# Side-chain replacements in a minibinder against an aminoglycoside phosphotransferase

Target, an aminoglycoside phosphotransferase from Streptomycetaceae: MSGIEDPRLRLVAETVGEVRIISEPGLPRRLLLVADSSGRRYVVKQHRSAERFAQEVRAYATYLTSLRDLTAELVAHDPSNRTLLLSYVPGDDCDSPALTSSERSLSHHRAGVALRRLHDATPEEQAELSGCGLADRMHQWTRRADDAGIVSRDERRLLHAYALRLSSTTLEGSVCHLDYQPRNWRLHRDALFVVDFEHCRPDARVRDVGRLEHRHWVGQPHLRDAFFSGYGRLLSDAEQQLLHLFGAIEAVTALVRGHETGDAELSAHGRALLARLP

Starting binder, 64 residues: MLSDEELLDAYEDFIDDKIGDYDFFYARFGPFSQYADPAARSAMLARFNAVYGPAFRRWYDARR

Structure prediction before any mutation:
């Protein structure tokens, strides 16, 4: 073992031996892409938090065991420096503008199939959940928005009414990805892979479609149709109403964070979403 | 004075703390990524500072 100064490389050396680092301009800074002597590629991922590390390790060790055709393999991990060694997942980023319209529709359909398999993979994690915690969070964000003068009186009342309804709602639980969107899908030869399970945990099932509904499917009903065709069922009226309430949380959160950080595009997203909710 | 790498580390912590999810950040910037070229890295840092500079400065100074 020679020249190991990057703690991420220690795990690699101990597990697969000598590797060559592959530098790619688009690769996130906390990821290393490496190749062994046979040319097999791996991703080394170091987490900033022990919580995110533990969540991702648990996902691979438990929730994902029946989904190996859709994900990376967790080859090794090191809790002392929060590092995972993952097999390389091939394919194009499904948020890429280079995808054709047909590839984009296929990716949403395949993502529906994959999400259904995730939601159903661990039936013991389908406990009912209370909406009280999310409602309290929504009240707090609404108060921050009101104090900053970035919502009207009517908007404040609407958001508090949504939070009140959420507080009285029992949520169907499942194991959720919680960052489910095209950026975390890879399309390779019409097969879809899902990446980035650092948020994966039991949560409200419908939360997993929130980013798609309120970001990616706006003005794109054919993608929504493809997804639910793959998922194997439509949302019930109650589930659709819950998805609407999650849109309210996203809207007020985006307004506040956009205001506080000076991010005009995040603020505009929050404004547009809030306007669509009534 | 922070090096470019130290700035990128601090910017990632800021985004994680104040924005959380990278959705609209990624739409404009992509993930913070490895850059083969110092000019590309400097251009990314300038773009970040144009949007978040004042908020990042307040956040960073508050944590000292």
């Amino acid at each position: 073992m020679s020249g190991i100064e990057d703690p991420r490389l220690r795990l690699v050396a101990e597990t697969v031996g000598e590797v060559r680092i592959i530098s790619e301009p688009g690769l996130p800074r906390r990821l290393l892409l490496v190749a062994d002597s046979s040319g097999r590629r791996y991703v080394v991922k170091q987490h900033r938090s022990a919580e995110r590390f533990a969540q991702e390790v648990r996902a691979y060790a438990t929730y994902l065991t029946s989904l190996r055709d859709l994900t990376a393999e967790l080859v090794a991990h090191d809790p002392s420096n929060r590092t995972l060694l993952l097999s390389y997942v091939p394919g194009d980023d499904c948020d890429s503008p280079a995808l054709t319209s047909s590839e984009r529709s296929l990716s949403h359909h395949r993502a529906g199939v994959a999400l259904r398999r995730l939601h159903d993979a661990t039936p013991e994690e389908q406990a009912e959940l209370s909406g009280c915690g999310l409602a309290d969070r929504m009240h707090q964000w609404t108060r921050r928005a009101d104090d900053a003068g970035i919502v009207s009186r009517d908007e404040r009342r609407l958001l508090h009414a949504y939070a009140l309804r959420l507080s009285s709602t029992t949520l169907e639980g499942s194991v959720c990805h919680l960052d489910y969107q095209p950026r975390n899908w890879r399309l390779h030869r019409d097969a879809l892979f899902v990446v980035d399970f650092e948020h994966c945990r039991p949560d409200a099932r419908v939360r997993d479609v929130g980013r798609l509904e309120h970001r990616h499917w706006v003005g794109q009903p054919h993608l929504r149709d493809a997804f639910f065709s793959g998922y194997g069922r439509l949302l019930s009226d109650a589930e659709q109403q819950l998805l609407h309430l999650f849109g309210a949380i996203e809207a007020v959160t985006a307004l506040v964070r956009g205001h506080e950080t000076g991010d005009a595009e995040l603020s505009a997203h929050g404004r547009a979403l809030l306007a669509r909710l009534p | 004075m922070l090096s470019d790498e130290e700035l990128l580390d601090a910017y990632e912590d800021f985004i994680d703390d104040k924005i959380g999810d990278y959705d609209f950040f990624y739409a404009r910037f992509g993930p913070f990524s490895q850059y083969a070229d110092p000019a590309a890295r400097s251009a990314m840092l300038a773009r970040f500072n144009a949007v978040y500079g004042p908020a990042f400065r307040r956040w960073y100074d508050a944590r000292r």

The site on the target combined an arginine-rich region, including Arg29, Arg30, Arg48, Arg183, Arg211 and Arg215, with a stretch of helices and connecting loop from Arg257 to His269. In the starting binder, acidic residues of helix 1 and the beginning of helix 2 paired with the arginines. Binder Phe14, Ile19, Phe24, Val51, Tyr52 and Ala55 lay against the second region, while a binder loop ran alongside target Gly26 to Arg29.

All structures and binding outcomes described here came from computational prediction, and none was measured. Each mutant was made from, and compared with, the baseline: the best design up to that point, initially the starting binder.

1. The first mutant changed binder Ile19 to Val and Phe24 to Leu, and it was predicted to bind more tightly. In helix 1, Ile19 had packed against target Thr261 and made a backbone hydrogen bond to Arg257; the shorter valine only grazed this surface. In helix 2, Leu24 kept the phenylalanine's contacts with target Leu266 and His269, so an aromatic ring appeared unnecessary there. The contacts did not explain the gain, and neither replacement could be credited alone. Both entered the baseline.

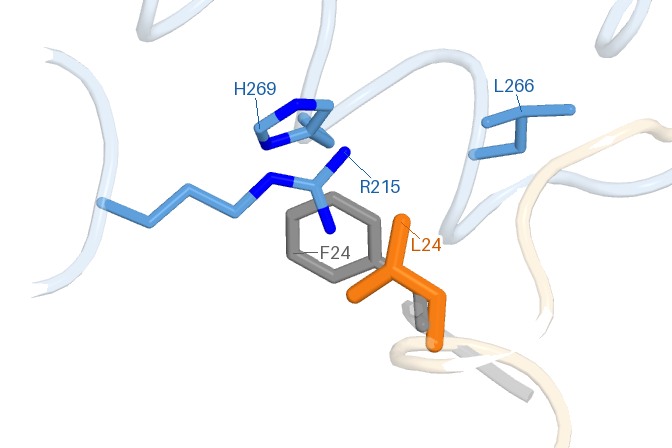
Binder Phe24 to Leu near target Arg215, Leu266 and His269, with the old side chain in gray, the new one in orange and target residues in blue. Dashes in these pictures mark polar contacts in a single prediction; only those that persist from model to model count as bonds in the text.

2. Changing binder Val51 to Asp sent computed binding down sharply. This helix 3 valine had rested against target Asp263, whereas the aspartate made only slight contact with Thr261 and Gly262. A carboxylate close to another carboxylate is repelled and is costly to strip of water, which may account for the loss. Val51 was retained.

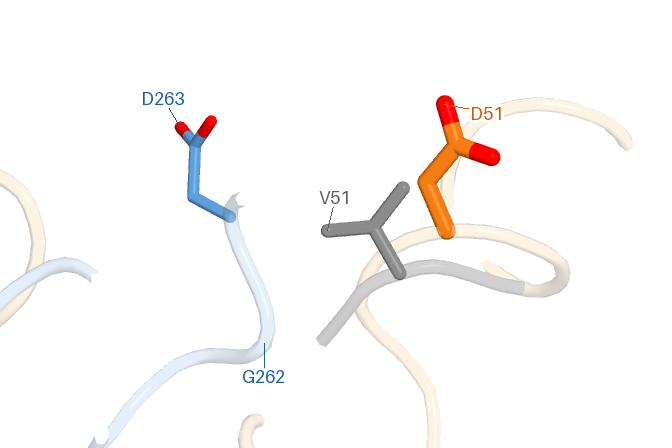
Binder Val51 to Asp, with target Gly262 and Asp263.

3. Binder Tyr52 to His gave a large predicted loss. From helix 3, the tyrosine had packed against target Thr261 and Asp263 and hydrogen-bonded to Asp263. The mutant could not be placed reliably on the target, so its contacts were unknown. Histidine is shorter and more polar, and probably could not supply the same combination of ring surface and reach. The baseline kept its tyrosine.

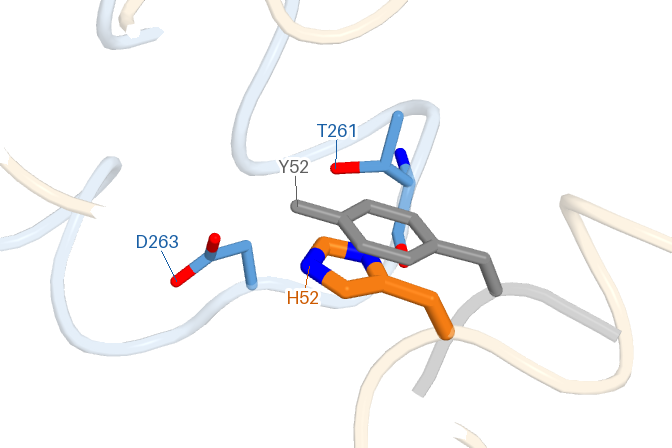
Binder Tyr52 to His, with target Thr261 and Asp263.

4. With binder Asp16 changed to Gly, computed binding was essentially unchanged. The helix 1 aspartate had formed a salt bridge with target Arg48, and glycine made no lasting contact. However, binder Asp9 now paired with Arg48, suggesting that nearby acids could stand in for one another. Having no advantage, the mutant was set aside.

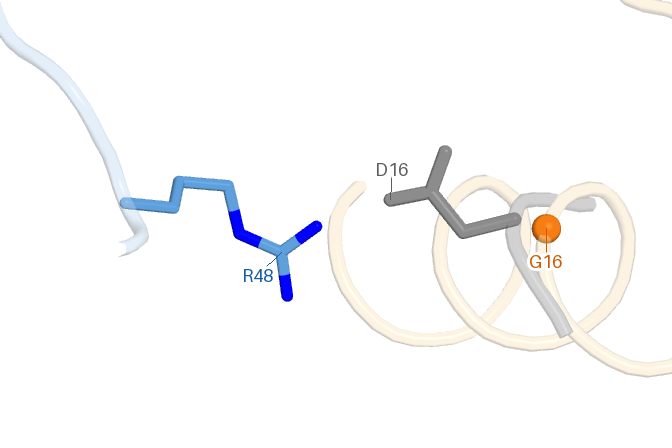
Binder Asp16 to Gly, with target Arg48.

5. The mutant carrying binder Glu12 to Thr was predicted to bind more weakly. The glutamate had extended from helix 1 to form salt bridges with target Arg29, Arg30 and Arg48, also packing against Arg48. Threonine, short and uncharged, held none of these contacts. Length and negative charge therefore seemed useful within this arginine cluster, and Glu12 stayed.

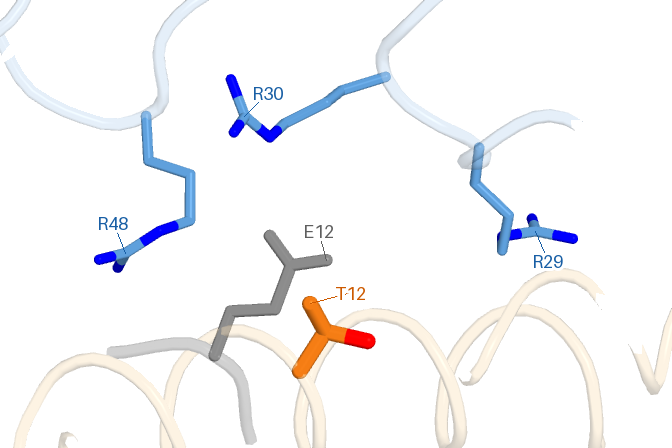
Binder Glu12 to Thr, with target Arg29, Arg30 and Arg48.

6. Binder Phe48 to Leu produced a predicted gain. Neither side chain at this helix 3 position had a consistent contact with the target, but the interface changed elsewhere. Binder Asp9 gained a salt bridge and a backbone hydrogen bond with target Arg48, and binder Val19 packed against Thr261, while binder Val51 lost its contact with Asp263. The smaller residue may have let the binder's helices settle differently. This mutant became the baseline, carrying Val19, Leu24 and Leu48.

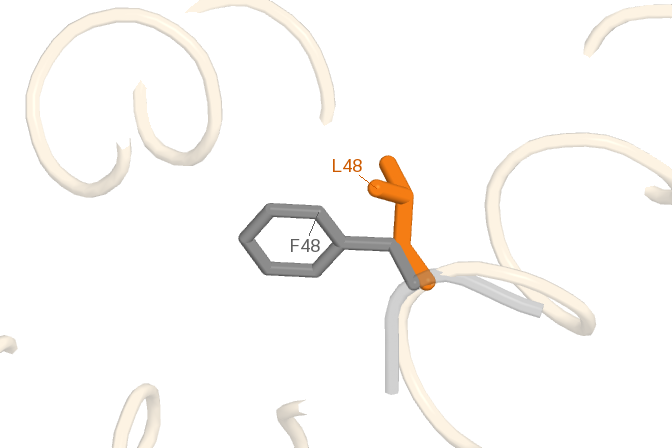
Binder Phe48 to Leu, with no target residue close enough to be drawn.

7. Computed binding fell steeply when binder Glu12 to Gln was combined with Ser33 to Thr. Glu12 had paired with target Arg29 and Arg48, and Ser33, in the binder's loop, had lain against target Gly26. No dependable bound arrangement emerged for the mutant. Glutamine preserves length but removes charge, and threonine adds a branch that might crowd the loop; either could have contributed. Neither was kept.

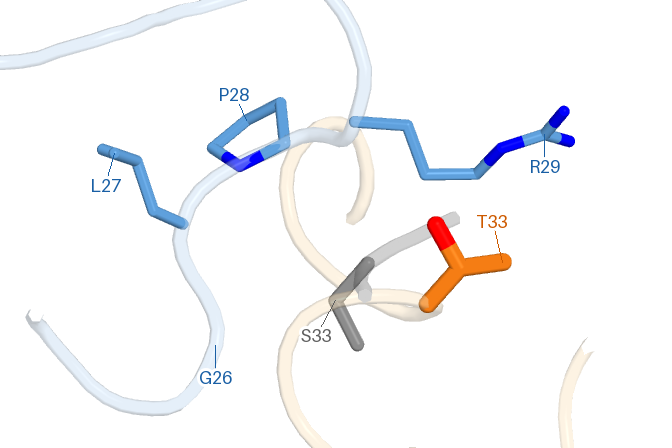
Binder Ser33 to Thr, laid onto the earlier design's pose, with target Gly26, Leu27, Pro28 and Arg29.

8. Binder Phe14 to Leu together with Arg58 to Met was predicted to bind much more weakly. Phe14 in helix 1 had packed against target Thr261, and Arg58 in helix 3 had hydrogen-bonded to the backbone of target Glu260. Both contacts vanished, plausibly because leucine has less reach and methionine has no side-chain hydrogen-bond donor. Binder Asp9 also lost its salt bridge to Arg30 and its backbone bond to Arg48, and binder Phe32 lost its backbone pairing with Arg29. The two effects could not be separated, and the baseline stood.

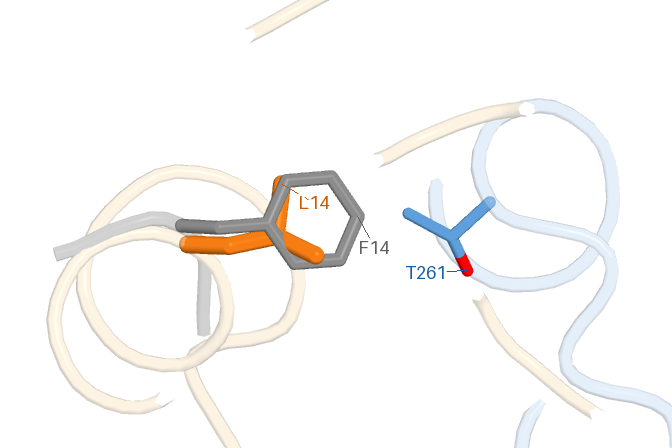
Binder Phe14 to Leu, with target Thr261.

9. A large predicted loss followed binder Glu12 to Asn with Ser33 to Tyr. The short, neutral asparagine merely brushed target Arg30 and Arg48, without the glutamate's salt bridges. Tyr33 packed against target Pro28 instead of Gly26. Binder Tyr26 and Val51 gained packing on Arg183 and Asp263, respectively, but the Asp9 and Phe32 bonds lost in the previous mutant were again missing. Lost charge, a displaced loop or both may have been responsible. The pair was discarded.

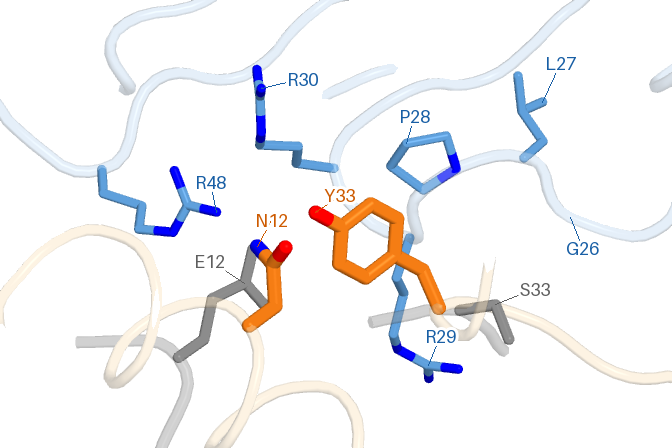
Binder Ser33 to Tyr and Glu12 to Asn, with target Gly26 through Arg30 and Arg48.

10. Binder Val19 to Phe and Ser33 to Gln lowered computed binding greatly. Val19 had packed against target Thr261 and made a backbone hydrogen bond to Arg257. Phenylalanine packed against Arg257, Thr261 and Leu266 but lacked that bond, while Gln33 still touched Gly26. Binder Lys18 now contacted Arg257 and Thr261, binder Phe14 left Thr261, and binder Asp9 lost Arg30. This suggested that the larger ring had shifted helix 1, although Gln33 may have played a part. Neither replacement was adopted.

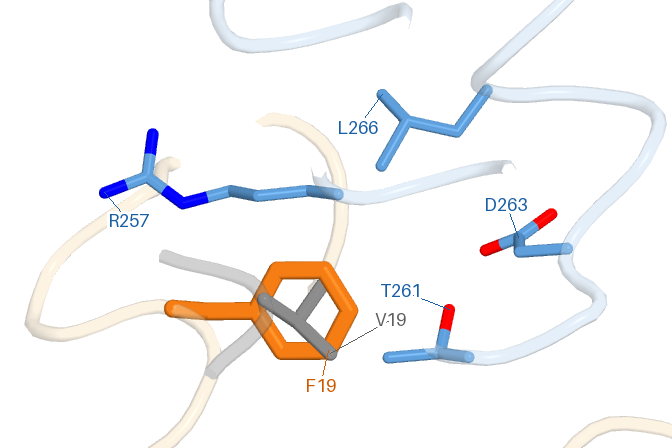
Binder Val19 to Phe, with target Arg257, Thr261, Asp263 and Leu266.

11. For binder Lys18 to Ile with Tyr22 to Phe, the predicted loss was large. Before and after, position 18 in helix 1 only skimmed target Arg257 and Thr261, and position 22 in helix 2 only skimmed Arg183. These local contacts offered no explanation. Binder Asp9 did lose its salt bridge and backbone bond to target Arg48, so the effect may have been indirect. The baseline was unchanged.

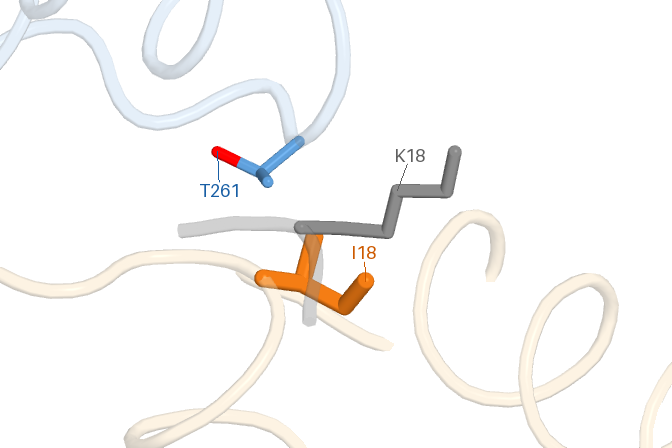
Binder Lys18 to Ile, with target Thr261.

12. Replacing binder Val19 with Pro made computed binding drop severely. The mutant had no trustworthy position on the target. Proline lacks an amide hydrogen and restricts the backbone, so it may have distorted the end of helix 1, where valine met target Arg257 and Thr261. Val19 remained.

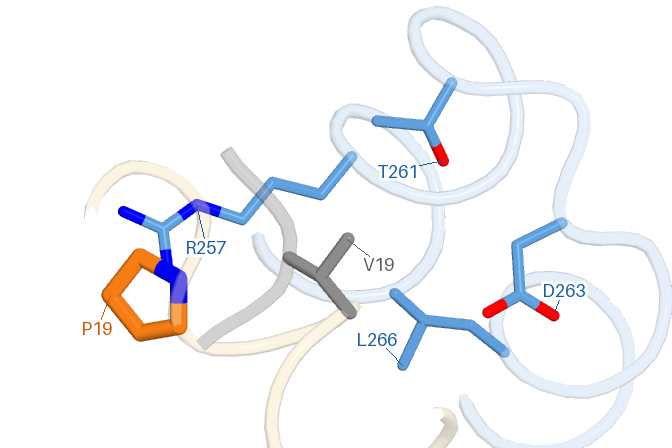
Binder Val19 to Pro, laid onto the earlier design's pose, with target Arg257, Thr261, Asp263 and Leu266.

13. The mutant with binder Asp13 to Gln and Val19 to Ile was predicted to bind more weakly. In helix 1, Gln13 packed against target Arg48 but could not replace the aspartate's salt bridge. Ile19, the starting residue, kept valine's contacts and also reached target Leu266. Elsewhere, binder Asp9 lost its backbone bond to Arg48 and Asp21 left Leu266, while binder Tyr26 and Gln34 gained contacts with Arg183 and Leu27, respectively. The missing charge was a plausible cause, though it was not isolated. Both replacements were dropped.

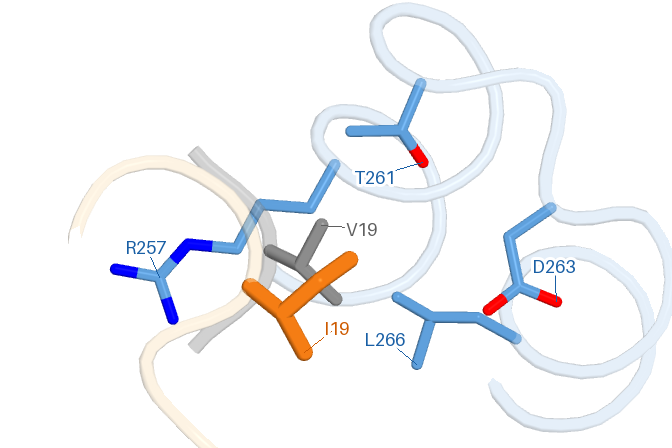
Binder Val19 to Ile, with target Arg257, Thr261, Asp263 and Leu266.

14. Computed binding went down with binder Leu24 to Tyr and Ser33 to Ala. Leucine had packed against target Leu266 and His269. Tyrosine instead lay against Asp263, Glu265 and Leu266, hydrogen-bonding to Asp263 and the Leu266 backbone; Ala33 still touched Gly26. Binder Asp23 and Val51 gained contacts with Arg215 and Asp263, respectively, but binder Val19 left Thr261 and Asp21 left Leu266. The new bonds may not have repaid the disturbed packing, though alanine's share was unknown. The baseline was retained.

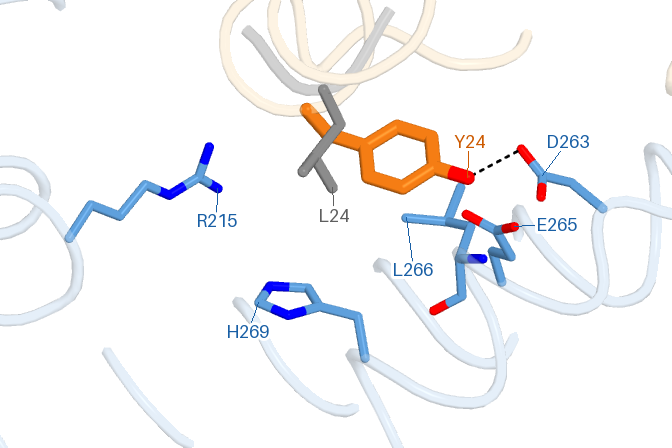
Binder Leu24 to Tyr, with target Arg215, Asp263, Glu265, Leu266 and His269.

The best design overall was mutant 6, which carried Ile19 to Val, Phe24 to Leu and Phe48 to Leu. It was predicted to bind much more tightly than the starting binder, with a confidently modelled interface.

Final binder: MLSDEELLDAYEDFIDDKVGDYDLFYARFGPFSQYADPAARSAMLARLNAVYGPAFRRWYDARR

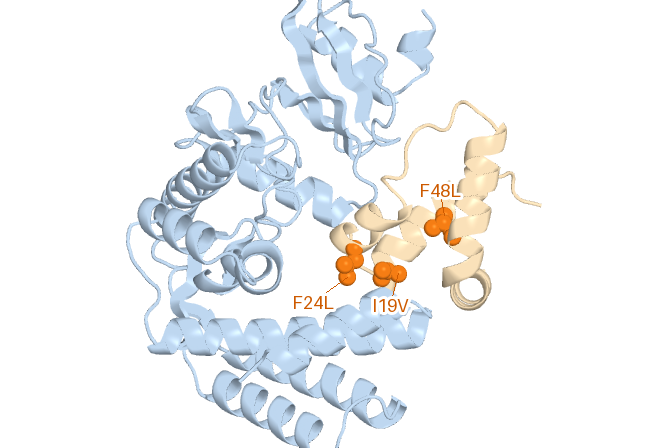
The whole final complex, with the target in pale blue, the binder in pale orange and the side chains that differ from the start as orange spheres.

The predictions favored a binder that met the target's arginines with acids. Binder Asp9, Glu12 and Asp13 served the cluster of Arg29, Arg30 and Arg48, with the clearest evidence for a long acidic side chain at position 12; Asp16 appeared dispensable when tested. Binder Asp21 and Asp23 paired with target Arg183, Arg211 and Arg215, and binder Arg28 with target Asp263 and Glu265, although these positions were never varied.

Around target Thr261, Asp263 and Leu266, the predictions favored tyrosine at binder position 52 and an uncharged residue at 51. The best design also used compact aliphatic residues at 19 and 24, Phe14 for packing and Arg58 for hydrogen bonding, choices supported mainly by paired replacements. Leucine was preferred to phenylalanine at 48, away from the interface. The changes to avoid were aspartate at 51, histidine at 52, proline at 19 and loss of charge at 12. Phenylalanine at 19, replacement of Ser33 and the more hydrophobic pair at 18 and 22 also accompanied predicted losses, but none of those replacements was tested alone.